Interviewer: The starting design is a 74-residue minibinder against a HEPN domain-containing protein from Candidatus Thorarchaeota.

Target: MPAPKELERVGGLFNLASDRSRPFLDRCSETKYLAVRDYSRATRLTVELAKQTLKEANSGLTSHDDCKRYLATLRSAVASGQFDTSIIHTLEKLRSKYLEKVLRPAVRAYLQNDDLKPTEIETLYNDALRIEGLLEVVQFLKKIEPVL

Starting binder: NPEKVLDISIDFFKERIKANAEFYKILVEIIKENGDDEELLQFLKKSYEQRKNELKKIIKTLKQKKKQYKKKKK

Here is the predicted structure of the unmutated complex.
Amino acid sequence: MPAPKELERVGGLFNLASDRSRPFLDRCSETKYLAVRDYSRATRLTVELAKQTLKEANSGLTSHDDCKRYLATLRSAVASGQFDTSIIHTLEKLRSKYLEKVLRPAVRAYLQNDDLKPTEIETLYNDALRIEGLLEVVQFLKKIEPVL
Amino acid sequence: NPEKVLDISIDFFKERIKANAEFYKILVEIIKENGDDEELLQFLKKSYEQRKNELKKIIKTLKQKKKQYKKKKK
Repeated sequence: MPAPKELERVGGLFNLASDRSRPFLDRCSETKYLAVRDYSRATRLTVELAKQTLKEANSGLTSHDDCKRYLATLRSAVASGQFDTSIIHTLEKLRSKYLEKVLRPAVRAYLQNDDLKPTEIETLYNDALRIEGLLEVVQFLKKIEPVL
Repeated sequence: NPEKVLDISIDFFKERIKANAEFYKILVEIIKENGDDEELLQFLKKSYEQRKNELKKIIKTLKQKKKQYKKKKK
């Protein structure tokens, strides 16, 4: 996690949140901090976080029909430049469907008959965290916007 | 109003600690439904603790800024 003084500087926060090599959830936290000081840049970074989520989506997330539908909505919003806080419902549905239709059955299959490797379950869990982190960023932006 | 933004932010991250705990419970339940896998449970616990600690640090920083803001207004 970055040092506290870097979290207080706008330029430092932007650089950290923009660094695609850093852990996704750290970038989400830095983007939320940035939103308090530079909402416009944080909104742009939120689009970049969504692009990363789309790029790194695994086969379980992209092959399941319900998840594909919500991913397509997210992809369209990112491509059209109309990505804003309106996609909260889409992300909530994607999280719910992913947990119920992808993660739960995969864990069951792994535990009952070793159909998957532990690292594959960890990969699916990381997708769940990525969805949750993105949802949290969008929710935070919506919460603070009226009081800025 | 910087103080109102700080208050809303602190409350939001406190609620996120609660939400993160509920999310972790769901993931643990998913794993335990068909038995225990200690390695996978430990992986989830590590990830959960890291996120919880991050949220606590954010809240601590925001509370410190609020105290500093109040001292300057006094």

How does it sit?

Designer: It lays two helices across a largely helical surface. The first runs from target V147 and F140 to target R104 and V107, and the second returns past target Y125. These structures are modeled, so every binding effect is a prediction, not a measurement. Each candidate mutates the parent, the best binder so far.

Interviewer: Take F to Y at position 12 and L to N at 55. F12, in the first helix, rests against target E136, Q139 and F140; L55, in the second, grazes E136. True or false: binding weakens.

Designer: True, it is predicted to become far weaker. No reliable bound arrangement emerges, so contacts cannot tell us which mutation is responsible.

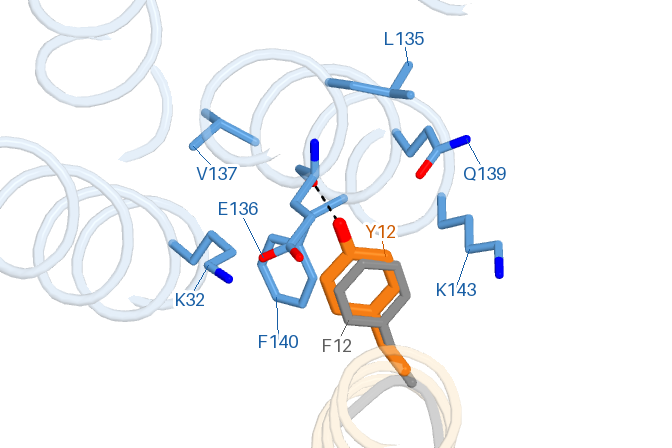
F to Y at position 12 near target E136, Q139 and F140, with the old side chain gray, the new orange and target residues blue. Dashes in these pictures mark polar contacts in a single prediction; a bond that most other predictions lack is treated as absent in the text.

Interviewer: Binder S9 touches target F140. Which way does S to T at position 9 shift affinity?

Designer: Sharply downward, in the prediction. The binder finds no convincing placement; perhaps threonine's extra methyl crowds the aromatic ring.

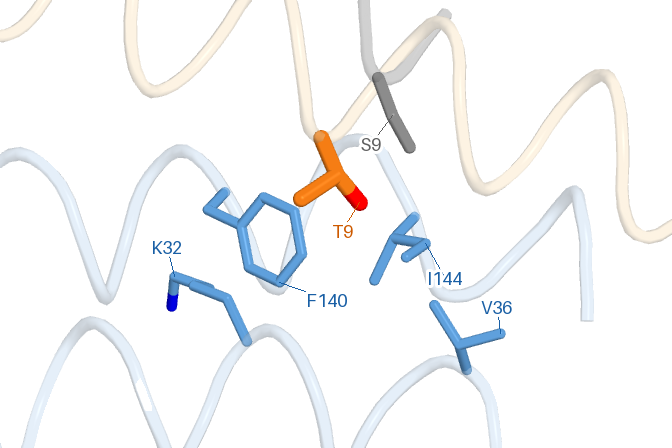
S to T at position 9, near target V36 and F140.

Interviewer: In the second helix, F43 lies against target E122 and Y125. How does F to I at position 43 look?

Designer: Poor; predicted binding deteriorates. Isoleucine keeps target E122 but loses Y125, suggesting that it takes the ring's reach to cover both.

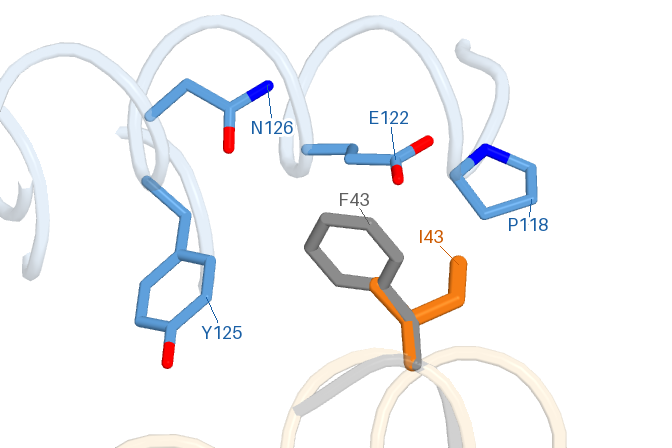
F to I at position 43, near target E122 and Y125.

Interviewer: Binder R16 leans on target E136. Briefly, what should R to Y at position 16 do?

Designer: It is expected to diminish binding greatly. The complex becomes uncertain, though a flexible positive side chain plausibly suits this acidic patch better than a neutral ring.

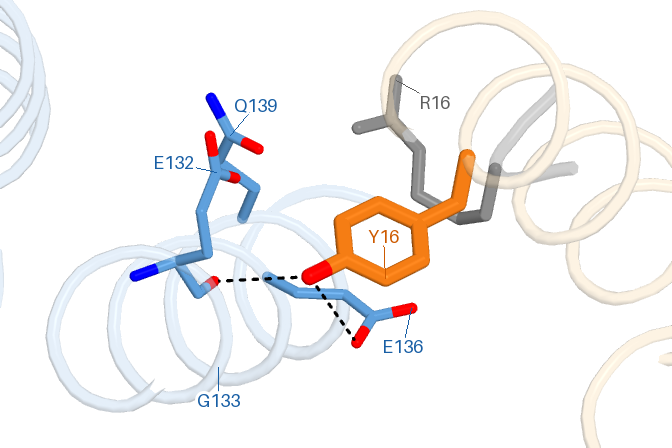
R to Y at position 16, near target E132 and E136.

Interviewer: Classify F to L at position 12 with E to Q at 54. F12 spans target E136, Q139 and F140, while E54 sits near the like-charged target D26.

Designer: Strongly affinity-reducing, as modeled. L12 retains only target F140, and Q54 touches target M1. Lost packing may outweigh any relief from repulsion, but the mutations are not separated.

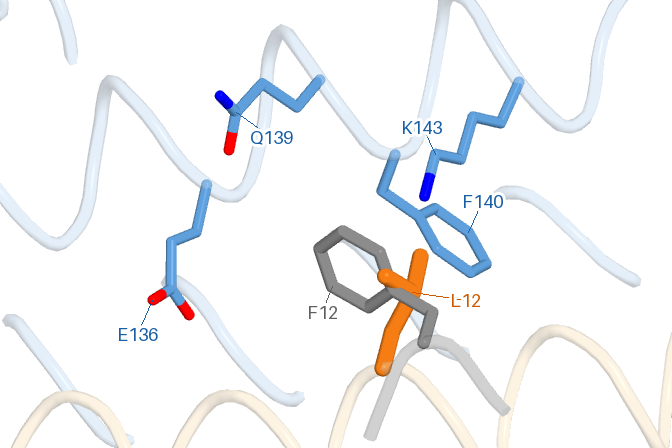
F to L at position 12, near target E136, Q139 and F140.

Interviewer: Consider I to V at position 8 and E to D at 33, both in the first helix. I8 contacts target K143 and V147; E33 forms a salt bridge with target R104. True or false: binding weakens.

Designer: False, it is predicted to become far stronger, and this candidate becomes the parent. V8 keeps both contacts, D33 has no stable partner, and binder V5 and F12 gain target L148 and K143, respectively. Shorter side chains may let the helix settle better, though neither mutation can take sole credit.

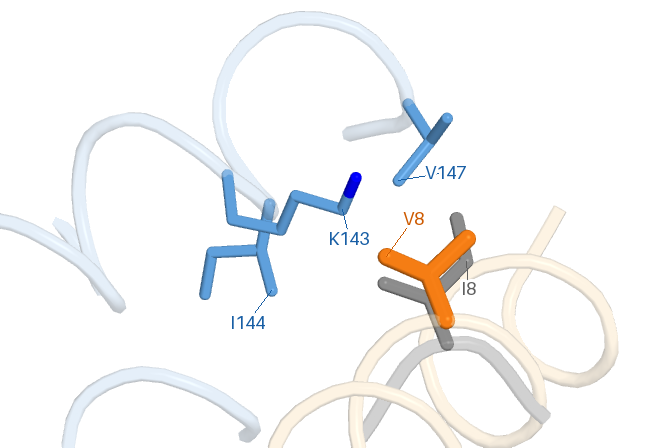
I to V at position 8, near target K143, I144 and V147.

Interviewer: Binder I30 nestles against target R104 and V107. Predict the direction for I to V at position 30.

Designer: Downward; computed affinity drops. Valine keeps both neighbors, but binder F23 loses target L99. With one carbon fewer, it probably fills the site less completely.

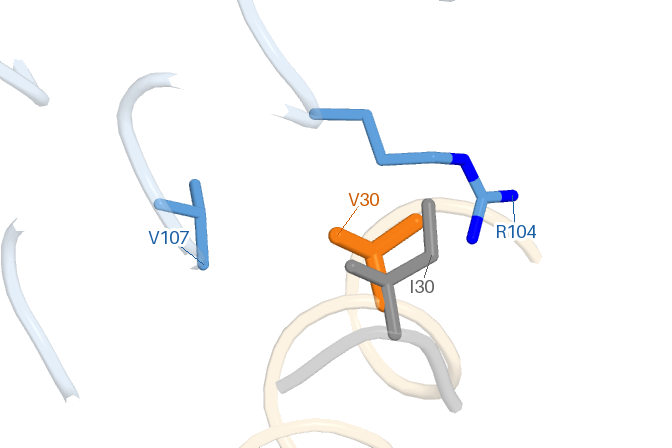
I to V at position 30, near target R104 and V107.

Interviewer: The parent's F12 covers target E136, Q139, F140 and K143. How does F to V at position 12 look?

Designer: Very poor; modeled binding deteriorates sharply, with no dependable placement. This mutation stands alone, supporting the inference that the broad phenyl ring anchors the helix.

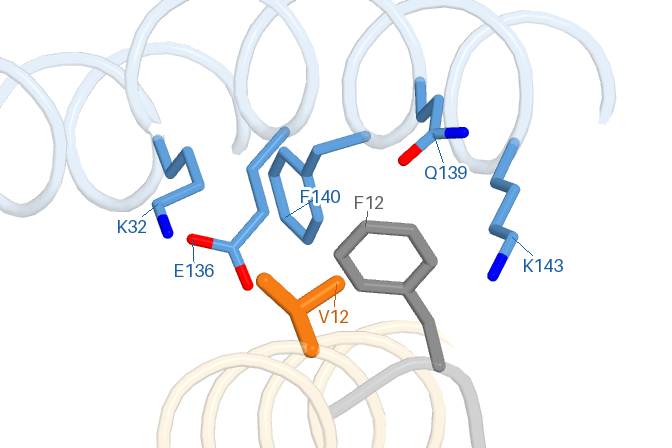
F to V at position 12, near target Q139, F140 and K143.

Interviewer: What is the expected effect of F to R at position 43 with L to I at 44? Both original residues touch target Y125, and F43 also meets target E122.

Designer: Much weaker binding is expected. R43 makes a salt bridge with target E122 but leaves Y125. Binder I44 still touches that tyrosine, while binder S47 loses its hydrogen bond to it. The charge pair apparently cannot cover those losses.

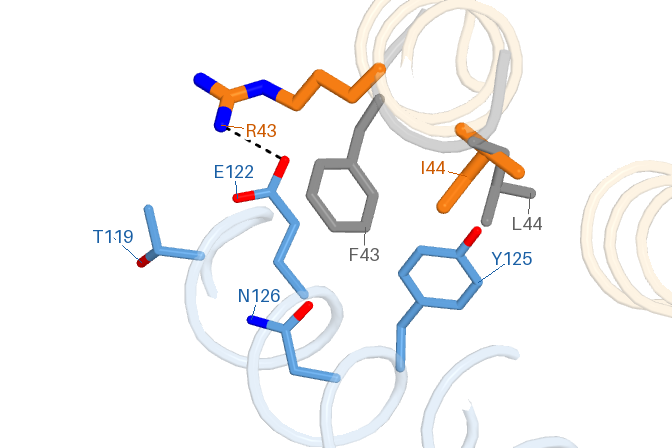
F to R at position 43 and L to I at 44, near target E122 and Y125.

Interviewer: Classify N to G at position 1 with I to E at 30. N1, at the binder's tip, brushes target V147; I30 sits on target R104 and V107.

Designer: Strongly affinity-reducing, by prediction. G1 has no lasting contact. E30 forms salt bridges with target R104 and R108, but the binder shifts and its S47 loses the hydrogen bond to target Y125. Despite the nearby arginines, this site seems to prefer a hydrophobic residue.

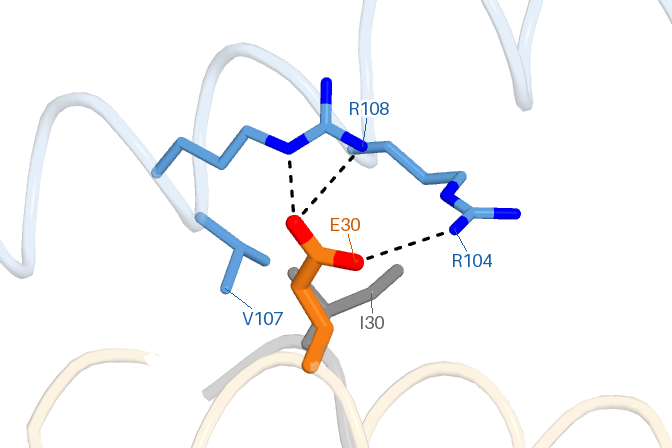
I to E at position 30 near target R104, V107 and R108, with the old binder overlaid on the new pose.

Interviewer: Take I to K at position 30 and F to K at 43, replacing residues that touch target R104 and V107, and E122 and Y125, respectively. True or false: binding weakens.

Designer: True, predicted binding is far weaker. There is no trustworthy complex to inspect, but putting charges at two packing positions is a plausible cause.

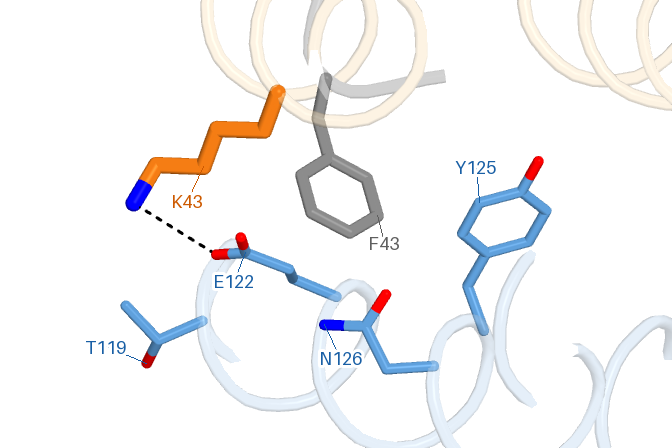
F to K at position 43, near target E122 and Y125.

Interviewer: Which way does affinity move with N to A at position 34 and K to E at 57? N34, late in the first helix, contacts target R108 and L111; K57 has no regular partner.

Designer: Upward; predicted affinity rises, and both mutations enter the parent. A34 meets target V107 and R108, while E57 stays free. Binder I31 gains target V107, and binder E29 pairs with target R104. Small, helix-friendly alanine may allow a closer approach, although E57 could contribute.

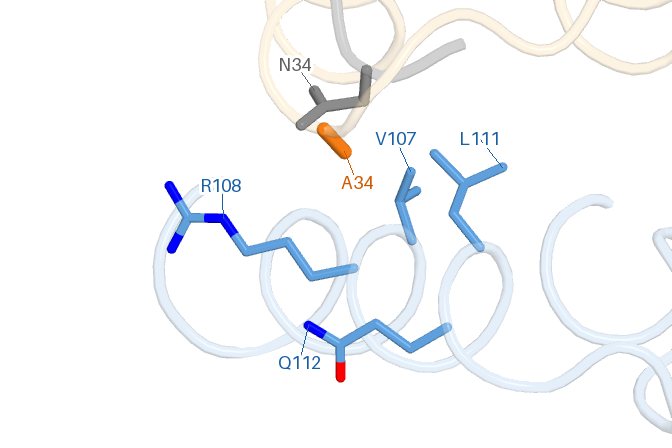
N to A at position 34, near target V107, R108 and L111.

Interviewer: How does L to D at position 27 with S to Q at 47 look? Both original residues touch target Y125, S47 with a hydrogen bond.

Designer: Very poor; computed binding falls steeply. D27 keeps target Y125 and pairs with target R104, but Q47 trades the tyrosine for target L129. Binder F23 also loses target L99 and L129, so disrupted central packing may be responsible.

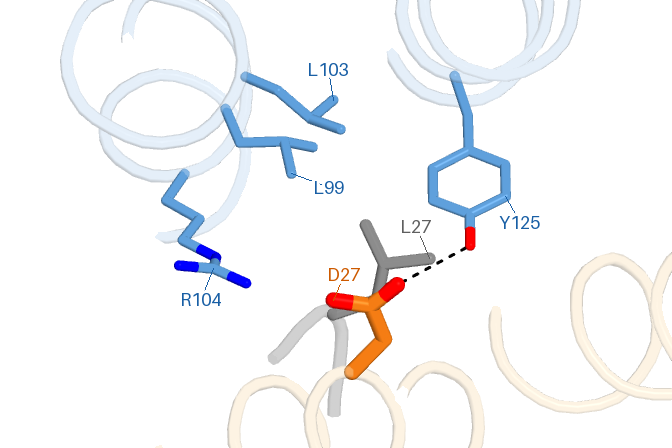
L to D at position 27, near target R104 and Y125.

Interviewer: In short, what should I to E at position 30 with S to E at 47 do? I30 contacts target R104 and V107; S47 hydrogen-bonds to target Y125.

Designer: They are expected to diminish binding greatly. The binder shifts, and E30 pairs with target R104 and R108 but loses V107. E47 touches target Y125 without the hydrogen bond. Again, salt bridges seem a poor exchange for close fit.

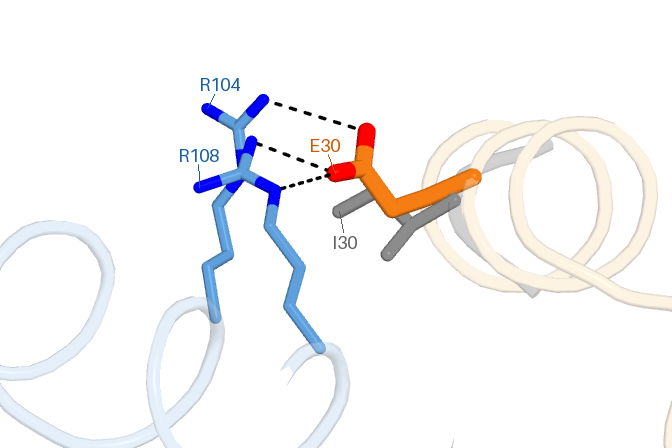
I to E at position 30 near target R104 and R108, with the old binder overlaid on the new pose.

Interviewer: Classify E to K at position 22 with I to K at 58. E22 has no consistent contact, and I58, in the second helix, skims target Y33.

Designer: Strongly affinity-reducing, as computed. K22 remains unengaged. K58 touches target Y33 and hydrogen-bonds to target S29, but approaches the positive target K32, and binder F13 loses target F140. Repulsion may contribute, though the charge reversal at 22 could matter too.

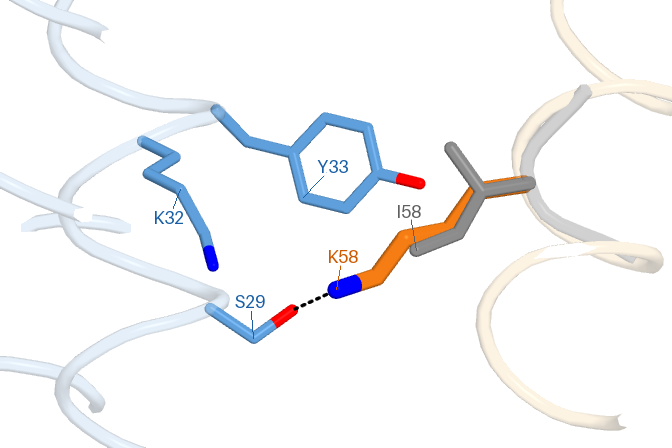
I to K at position 58, near target S29, K32 and Y33.

Interviewer: Consider F to L at position 12 and I to T at 30. Here F12 touches target Q139, F140 and K143; I30 touches target R104 and V107. True or false: binding weakens.

Designer: True, it is modeled as far weaker, with no clear docking position. Shrinking both side chains probably loosens the first helix at two separate points.

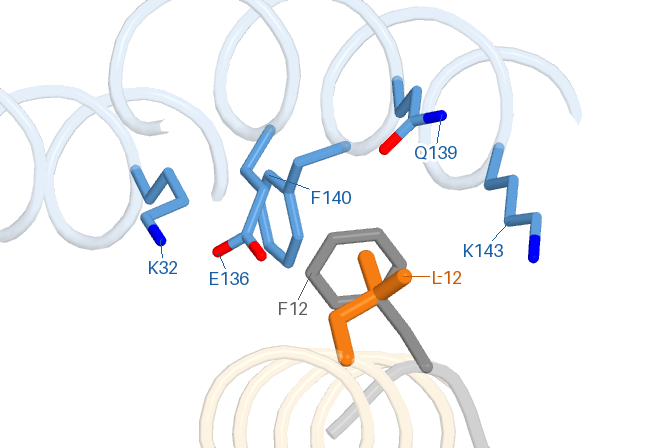
F to L at position 12, near target Q139, F140 and K143.

Interviewer: K46, in the second helix, makes no sustained target contact. Predict the direction for K to R at position 46.

Designer: Upward; predicted affinity rises, and the mutation is kept. R46 also stays clear of the target. Elsewhere, binder Y24 gains target L129 and the backbone of binder L27 hydrogen-bonds to target Y125, while some other contacts disappear. The contacts do not explain how arginine helps.

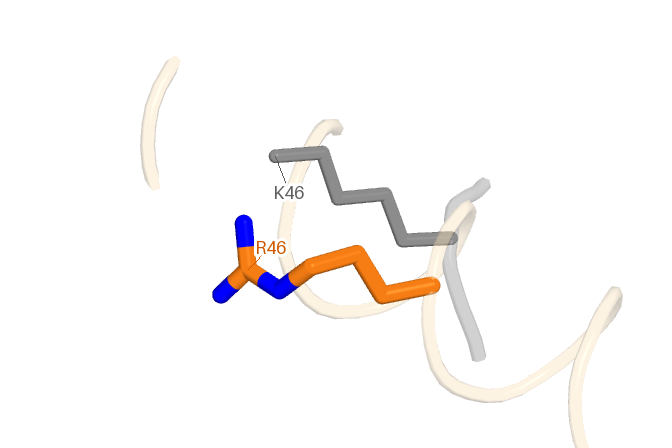
K to R at position 46, with no target residue close enough to draw.

Interviewer: Which candidate is best overall?

Designer: That one, with far better predicted binding than the start. It carries I to V at position 8, E to D at 33, N to A at 34, K to R at 46 and K to E at 57.

Final binder: NPEKVLDVSIDFFKERIKANAEFYKILVEIIKDAGDDEELLQFLKRSYEQRKNELKEIIKTLKQKKKQYKKKKK

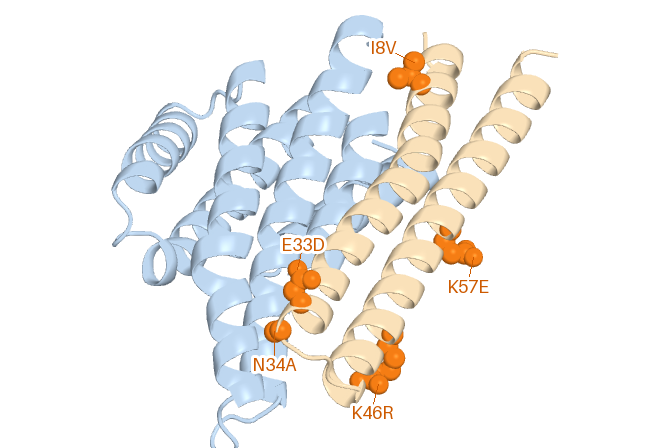
The final complex, with the target pale blue, the binder pale orange and side chains that differ from the start as orange spheres.

Interviewer: What does this target want from a binder?

Designer: The predictions favor three hydrophobic anchors: phenylalanine at 12 against target F140, isoleucine at 30 against target R104 and V107, and phenylalanine at 43 against target Y125, supported by binder L27 and L44. They also favor a small serine at 9 and arginine at 16, which finally forms salt bridges with target E132 and E136. Shorter residues at 8, 33 and 34 and serine at 47 look suitable, though that evidence comes from paired mutations. Arginine at 46 is favored without a direct contact.

They argue against shrinking the anchors, trading packing for charge even when a salt bridge results, and, more tentatively, placing a positive side chain beside target K32.